Interviewer: The target is lysozyme from Ophiocordyceps australis.

Target sequence: MGTCAVLRRVLMSSFLSRLVAQDCIATATGSGVTINANEYGAIVSWAFNVGCPAARSSTLIRRLNRDESPQTVISEELPKWNKGNGKVLPGLVRRRRAEVELAEKPTSDPGLPAAGC

Starting minibinder: DREEREREMRRKLKWLLRFMRRFIKDDEALEREAEELFEELAEDPDEPITDEDLQWIAFMAVMRANNQ

Co-folded model of the target and the binder:
Amino acid sequence: MGTCAVLRRVLMSSFLSRLVAQDCIATATGSGVTINANEYGAIVSWAFNVGCPAARSSTLIRRLNRDESPQTVISEELPKWNKGNGKVLPGLVRRRRAEVELAEKPTSDPGLPAAGC
Amino acid sequence: DREEREREMRRKLKWLLRFMRRFIKDDEALEREAEELFEELAEDPDEPITDEDLQWIAFMAVMRANNQ
């Protein structure tokens, strides 16, 4: 079973709240945006954590919609999302780092466009 | 007791991972990835691991284990 199929089954079965984040990202990105399953998983995790309104208005999504490299966009933008109540939180620093590392793992499994799932 | 709380959170994680095994055949990879992530978050004694952190760890571990 490929990464895309596993992601969908896991979200449907055990992580329903992250399904909302998946829909948020899919609708916020243009139809030309192509990212693999690991990049998509990282972005979904981030979007759930920061909330859909913040994710949709983010520079990260704008850069994806401008056809910038997903690897470059993710590695540069995710680390910026490390604050709570105006203070850097070490736990968020660690989560963003782990999410970037997930995105960097190569895979041929698609994430967006969602039709391939 | 911080040590006791950490042991409790590790037990919760192990139970959560048992459910996730329905989606991943490689149990050893799943547990390895989850333990690594748990250890990274546990390094900060000022930020206790929460139930939401466990959900995040399980999600990430599934994603990481599936790509091995």
């Amino acid at each position: 079973m490929g990464t895309c199929a596993v992601l969908r089954r896991v979200l449907m079965s055990s992580f329903l709240s992250r399904l909302v984040a998946q829909d948020c990202i899919a609708t916020a990105t243009g139809s030309g945006v192509t990212i693999n399953a690991n990049e998509y998983g990282a972005i979904v995790s981030w979007a759930f954590n920061v909330g859909c309104p913040a994710a949709r208005s983010s520079t990260l999504i704008r850069r994806l919609n401008r056809d910038e490299s997903p690897q470059t966009v993710i590695s540069e933008e995710l680390p910026k999302w490390n604050k709570g109540n105006g203070k850097v939180l070490p736990g968020l620093v660690r989560r963003r780092r782990a999410e970037v590392e997930l995105a960097e793992k190569p895979t041929s499994d698609p994430g967006l466009p969602a039709a391939g799932c | 007791d911080r040590e006791e709380r950490e042991r409790e959170m590790r037990r919760k994680l192990k139970w959560l991972l048992r459910f996730m095994r329905r989606f991943i055949k490689d149990d050893e990879a799943l547990e390895r990835e989850a333990e690594e992530l748990f250890e990274e978050l546990a390094e900060d004694p000022d930020e206790p691991i929460t139930d939401e952190d466990l959900q995040w760890i399980a999600f990430m571990a599934v994603m990481r284990a599936n790509n091995q």

Designer: All structures and binding effects here are computed, not measured, and may be mistaken.

Interviewer: The first step makes E47->K, E52->D and F59->H in the binder. What do the original residues touch?

Designer: On the target, E47 meets P90 and G91, E52 forms salt bridges with R18 and R95, and F59 lies against L7, L11, F15, R18, G41 and S45. Predicted affinity is about the same, so the starting design stays. The binder shifts: K47 loses contact, D52 keeps only R95, and H59 gives up the hydrophobic partners but hydrogen-bonds to G41's backbone. New contacts elsewhere may offset the losses.

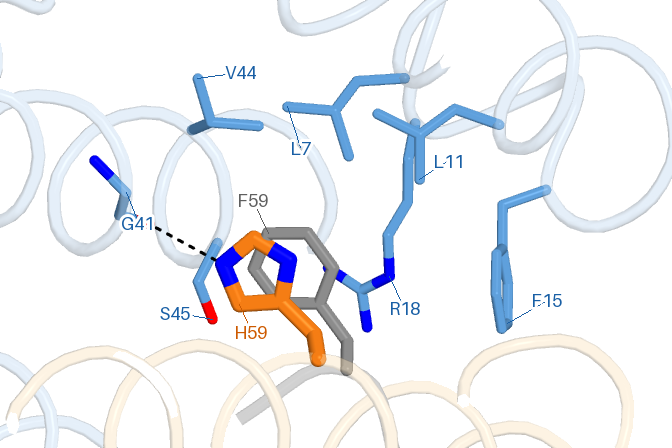
F59->H beside target L7, L11, F15, R18, G41 and S45, with the old side chain gray, the new one orange and the target blue. Throughout, dashed lines are the polar contacts of just the one model drawn; only those that persist from model to model count as bonds in the text.

Interviewer: What about F19->E, E52->H and Q55->D?

Designer: Binder F19 grazes target S14, E52 pairs with the two arginines, and Q55 rests on target F15. This version ranks better and becomes the best design so far. E19 has no stable partner, H52 meets target F48 and N49 and hydrogen-bonds to R95, and D55 adds R18 and F48. A ring at 52 and an acid near R18 plausibly suit this patch, though their effects can't be separated.

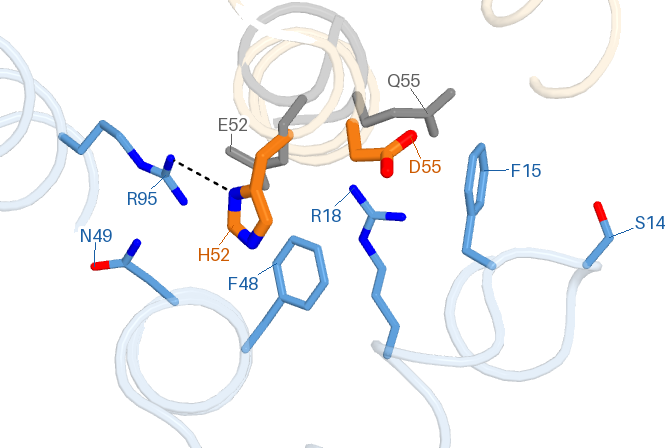
E52->H and Q55->D with target F15, R18, F48, N49 and R95.

Interviewer: And N66->Q, in the binder's third helix?

Designer: N66 hydrogen-bonds to target T3 and touches V6. The ranking hardly moves, and N66 stays. The longer glutamine still touches both but bonds to the backbone of target M1, apparently an even trade.

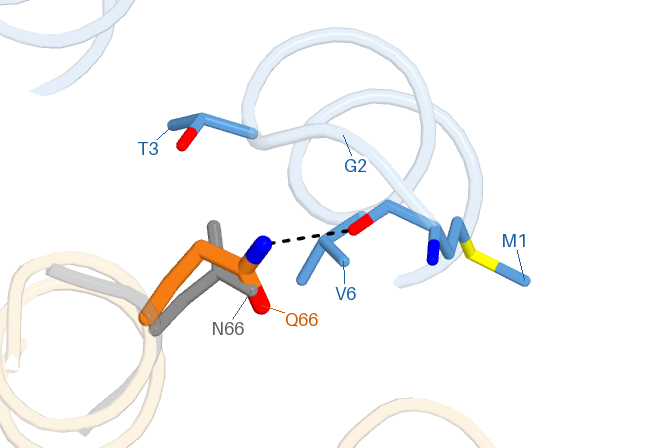
N66->Q near target M1, G2, T3 and V6.

Interviewer: How do E4->A and W15->R fare in the first helix?

Designer: Neither original residue has a lasting hold on the target. Predicted affinity is essentially unchanged, and neither replacement is kept. The new side chains make no contact either, which probably explains it.

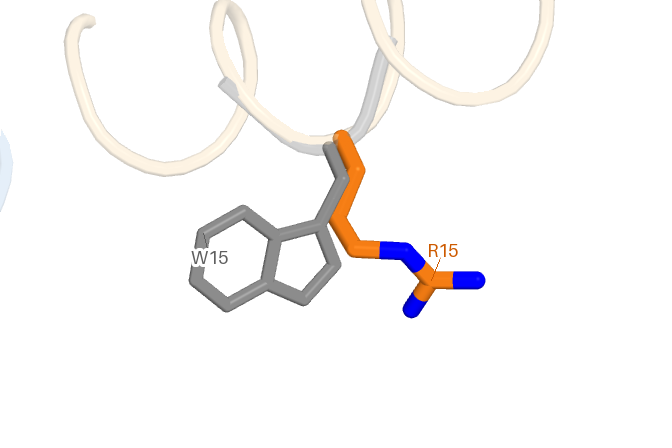
Binder W15->R, with no target residue close enough to draw.

Interviewer: Next come L41->E and N67->R.

Designer: Binder L41 leans on target R94, while N67 hydrogen-bonds to N38 and touches K105. The pair comes out far behind in the prediction and is dropped. E41 gains a salt bridge to target R95, but R67 finds no partner. Losing the small amide's hydrogen bond may contribute, as may putting a charge in place of leucine.

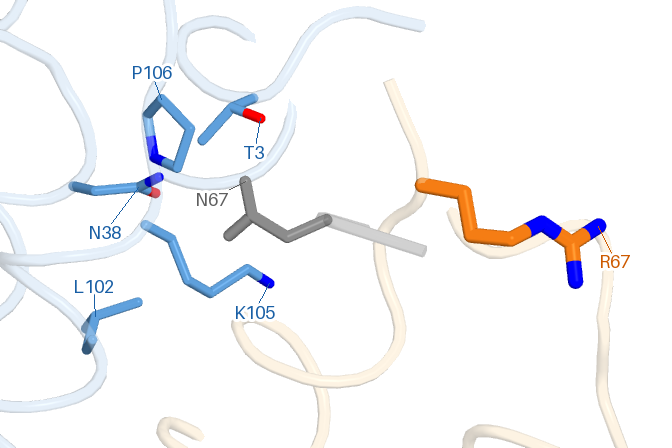
N67->R near target T3, N38, L102 and K105.

Interviewer: What happens with M20->L, F59->M and M63->K?

Designer: Binder M20 touches target V10, F59 contacts L7, V10, L11, R18, G41 and S45, and M63 sits against L7 and L102. The design ranks far worse and is discarded. No reliable bound arrangement emerges. A charged lysine between two leucines is a plausible culprit, but the other replacements could share the blame.

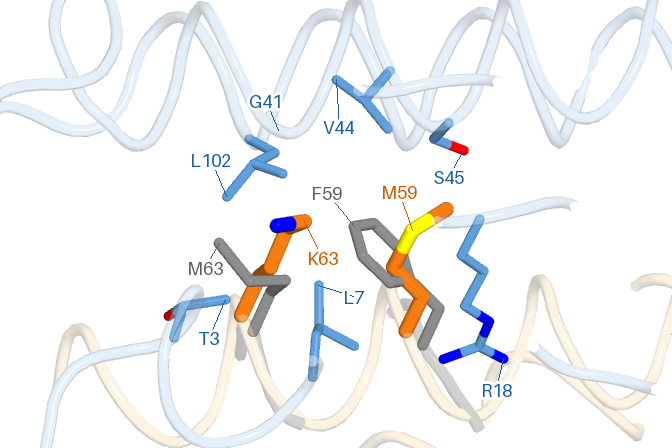
F59->M and M63->K with target L7, R18, G41, S45 and L102.

Interviewer: What does D44->F do in the binder's loop?

Designer: D44 only brushes target P90 and R94. Phenylalanine is predicted to boost binding, giving a new best design so far. Its ring lies against P90, G91 and R94, and binder E40 gains a salt bridge to R94. Proline and glycine offer a flat, compact surface that likely suits a ring better than a short acid.

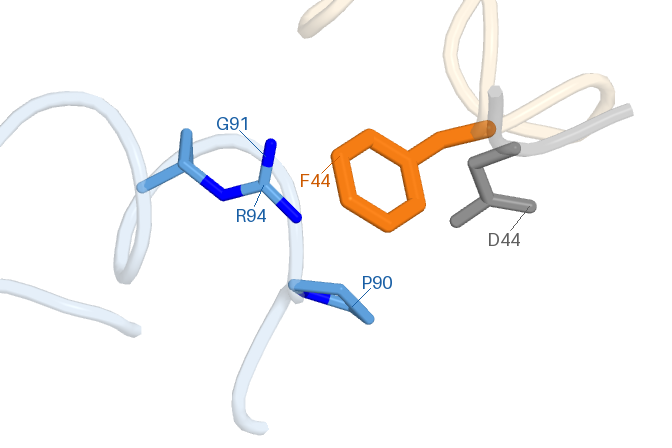
D44->F beside target P90, G91 and R94.

Interviewer: And L37->Y, in the second helix?

Designer: L37 makes no consistent contact with the target. Predicted affinity is far lower, so leucine stays. The binder can no longer be placed with confidence. Interface contacts don't explain this; perhaps the larger ring disturbs the binder's own fold.

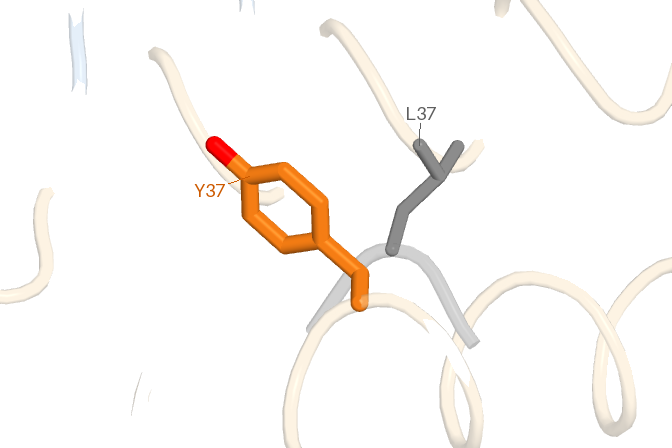
L37->Y, with no target residue near enough to show.

Interviewer: How about L41->F with E43->D?

Designer: Binder L41 now rests on target R95, and E43 forms a salt bridge with R94. The modelled interface deteriorates sharply, and both are set aside. F41 only skims those arginines, D43 loses the bridge, and binder E40 and F44 let go of R94 and P90, respectively. A bulkier residue beside a shortened acid may unsettle this whole corner.

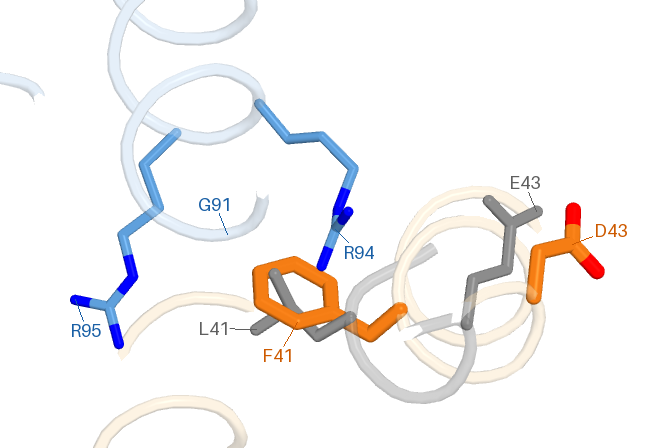
L41->F and E43->D with target G91, R94 and R95.

Interviewer: What comes of R22->I and F44->Y?

Designer: Binder R22 has no regular partner, and F44 covers target P90, G91 and R94. This ranks worse, so it isn't kept. I22 makes no contact, Y44 retains only P90 and G91, and binder E43 loses its bridge to R94. The weaker hold on R94 may matter, though either replacement could be responsible.

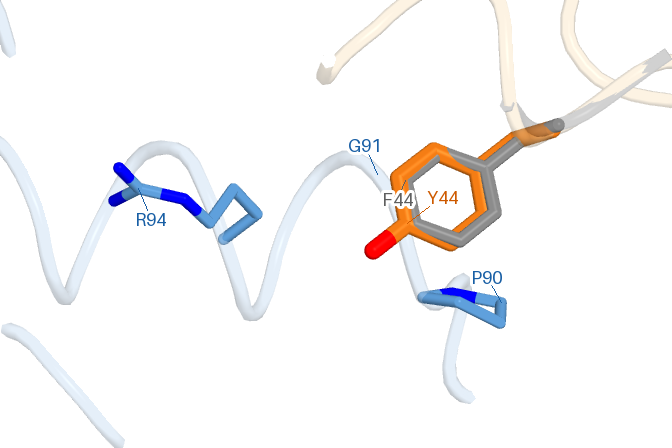
F44->Y next to target P90, G91 and R94.

Interviewer: Then E43->K and F59->Y?

Designer: Binder E43 pairs with target R94, and F59 nestles against L7, V10, G41 and S45. Together they are predicted to diminish binding greatly, and neither is retained. The binder moves, K43 has no partner, and Y59 exchanges L7 and V10 for target F15 and R18. Lysine may be repelled by R94, and the added hydroxyl may fit poorly by the nonpolar residues.

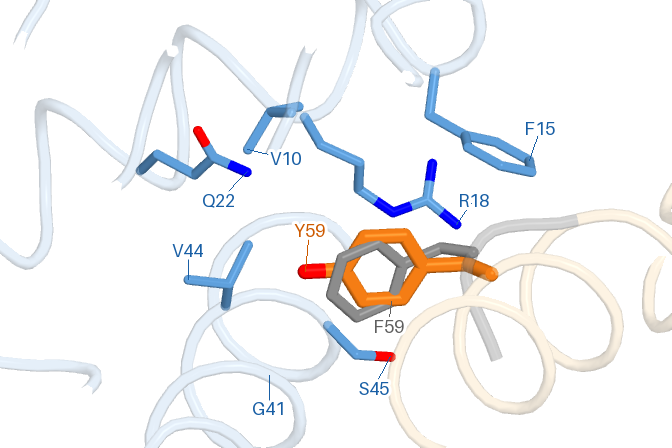
F59->Y among target V10, F15, R18, G41 and S45.

Interviewer: Suppose the binder takes F23->M, F44->Y and H52->N.

Designer: On the target, F23 touches R9, V10 and S13, F44 covers P90, G91 and R94, and H52 lies on F48 and bonds to its backbone. The prediction comes out level, leaving the best design so far in place. M23 loses S13, but Y44 hydrogen-bonds to R94, and N52 to N49 and R95. These bonds may compensate, and tyrosine at 44 seems tolerable in this company.

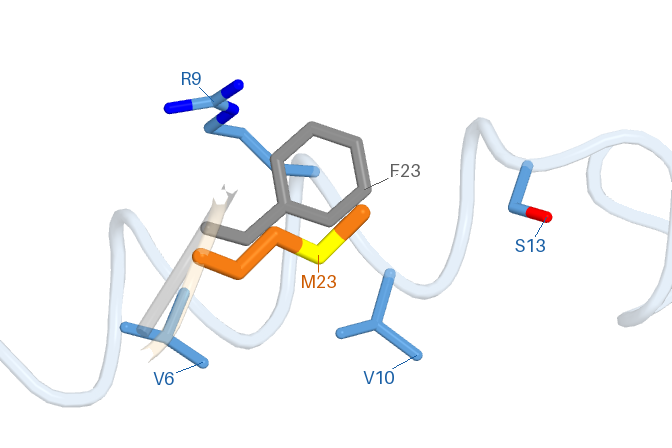
F23->M with target V6, R9, V10 and S13.

Interviewer: What about W15->R together with M20->A?

Designer: Binder W15 has no steady partner, and M20 just reaches target V10. The modelled interface improves, making this the best design so far. R15 still makes no contact, but A20 and binder F23 now meet target F15, and binder R22 gains a backbone hydrogen bond with R9. Since W15->R did little earlier alongside E4->A, alanine is the likelier contributor, perhaps by letting the first helix settle closer.

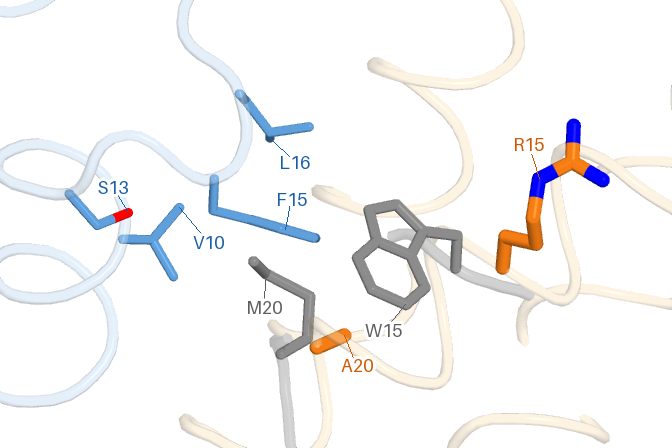
M20->A and W15->R with target V10, S13, F15 and L16.

Interviewer: How do E43->D, H52->S and N67->Q compare?

Designer: Binder E43 bridges to target R94, H52 lies against F48 and N49, and N67 engages N38 and K105. Predicted affinity is lower, and the set is dropped. D43 keeps the bridge this time, and Q67 keeps both partners, while S52 hardly reaches R95. Serine may be too small to cover F48, though it isn't tested alone.

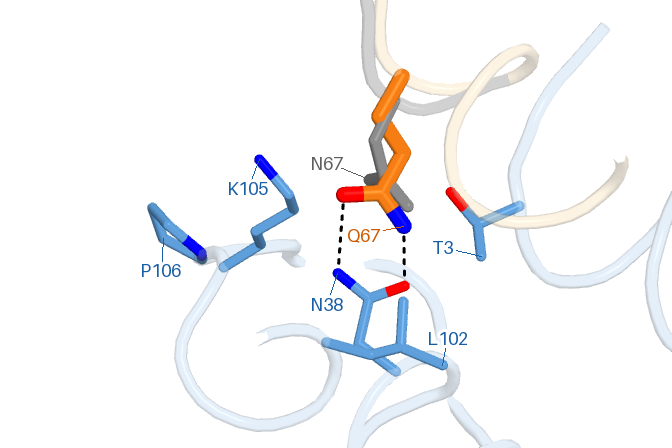
N67->Q near target T3, N38, L102 and K105.

Interviewer: And F23->M combined with N67->R?

Designer: Binder F23 spans target R9, V10, S13 and F15, and N67 holds N38 and K105. This comes out far behind in the prediction and isn't carried forward. M23 keeps only R9 and V10, and R67 again has no partner. Both designs with R67 fall steeply, whereas M23 appeared in a level one, so suspicion falls on a long positive side chain near K105.

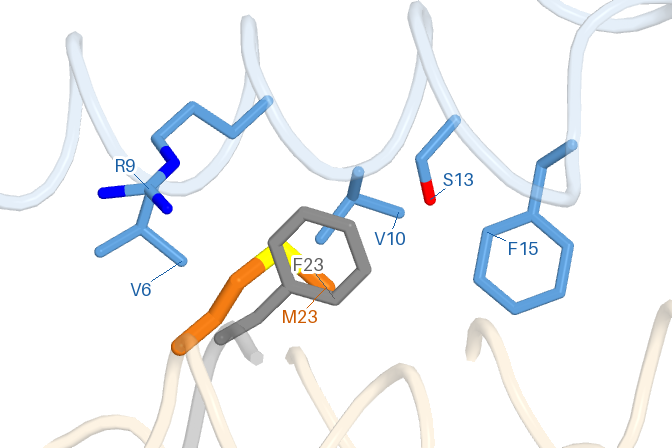
F23->M beside target R9, V10, S13 and F15.

Interviewer: What does M60->R do?

Designer: Binder M60 fits against target A98, E99 and L102. Arginine ranks far worse, so methionine stays. No dependable complex is predicted. Although E99 offers an opposite charge, the spot probably needs a nonpolar side chain to cover A98 and L102.

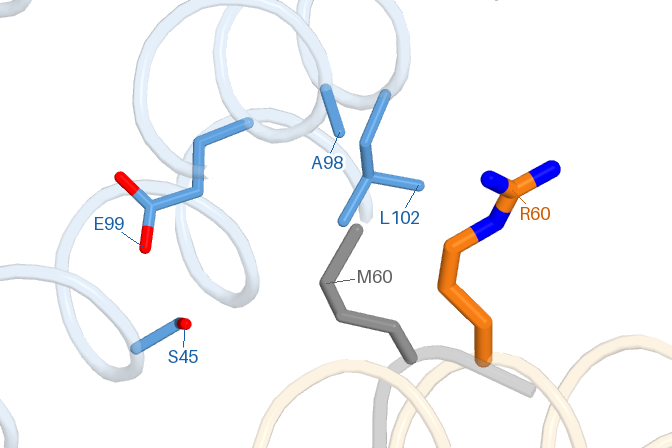
M60->R with target S45, A98, E99 and L102.

Interviewer: And E40->T with R64->F?

Designer: Binder E40 grazes target R94, and R64 forms a salt bridge with E101. Predicted affinity stays about where it was, and neither is adopted. T40 touches R94, while F64 spreads over A98, E101, L102 and K105. The broader packing may roughly repay the lost bridge.

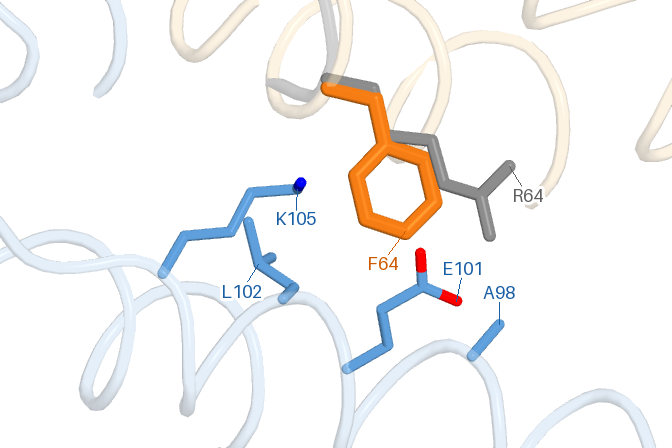
R64->F against target A98, E101, L102 and K105.

Interviewer: Which design is best overall?

Designer: The one carrying W15->R, F19->E, M20->A, D44->F, E52->H and Q55->D. It ranks far better than the start, and its interface is predicted with confidence.

Final sequence: DREEREREMRRKLKRLLREARRFIKDDEALEREAEELFEELAEFPDEPITDHDLDWIAFMAVMRANNQ

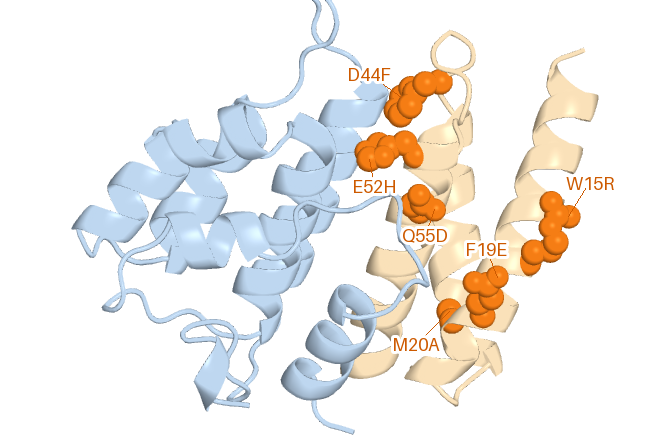
The whole final complex, with the target pale blue, the binder pale orange and side chains that differ from the start as orange spheres.

Interviewer: So what does this target want from a binder?

Designer: The predictions favor a largely nonpolar center on the third helix, with binder F59, M60 and M63 covering target L7, V10, A98 and L102. Binder W56, never varied, hydrogen-bonds to S45 and E99. Around that center they favor a ring at 44 over target P90 and G91, and, less certainly, a small residue at 20 beside F23 near target F15, and histidine or asparagine at 52 against F48. Acids at 43, 53 and 55 pair with target R94, R95 and R18, and amides at 66 and 67 bond to T3 and N38.

They disfavor arginine at 60 and tyrosine at 37, even though 37 lies outside the interface. Lysine at 43 or 63, arginine at 67, and glutamate or phenylalanine at 41 also look worth avoiding, though that evidence comes only from combined replacements.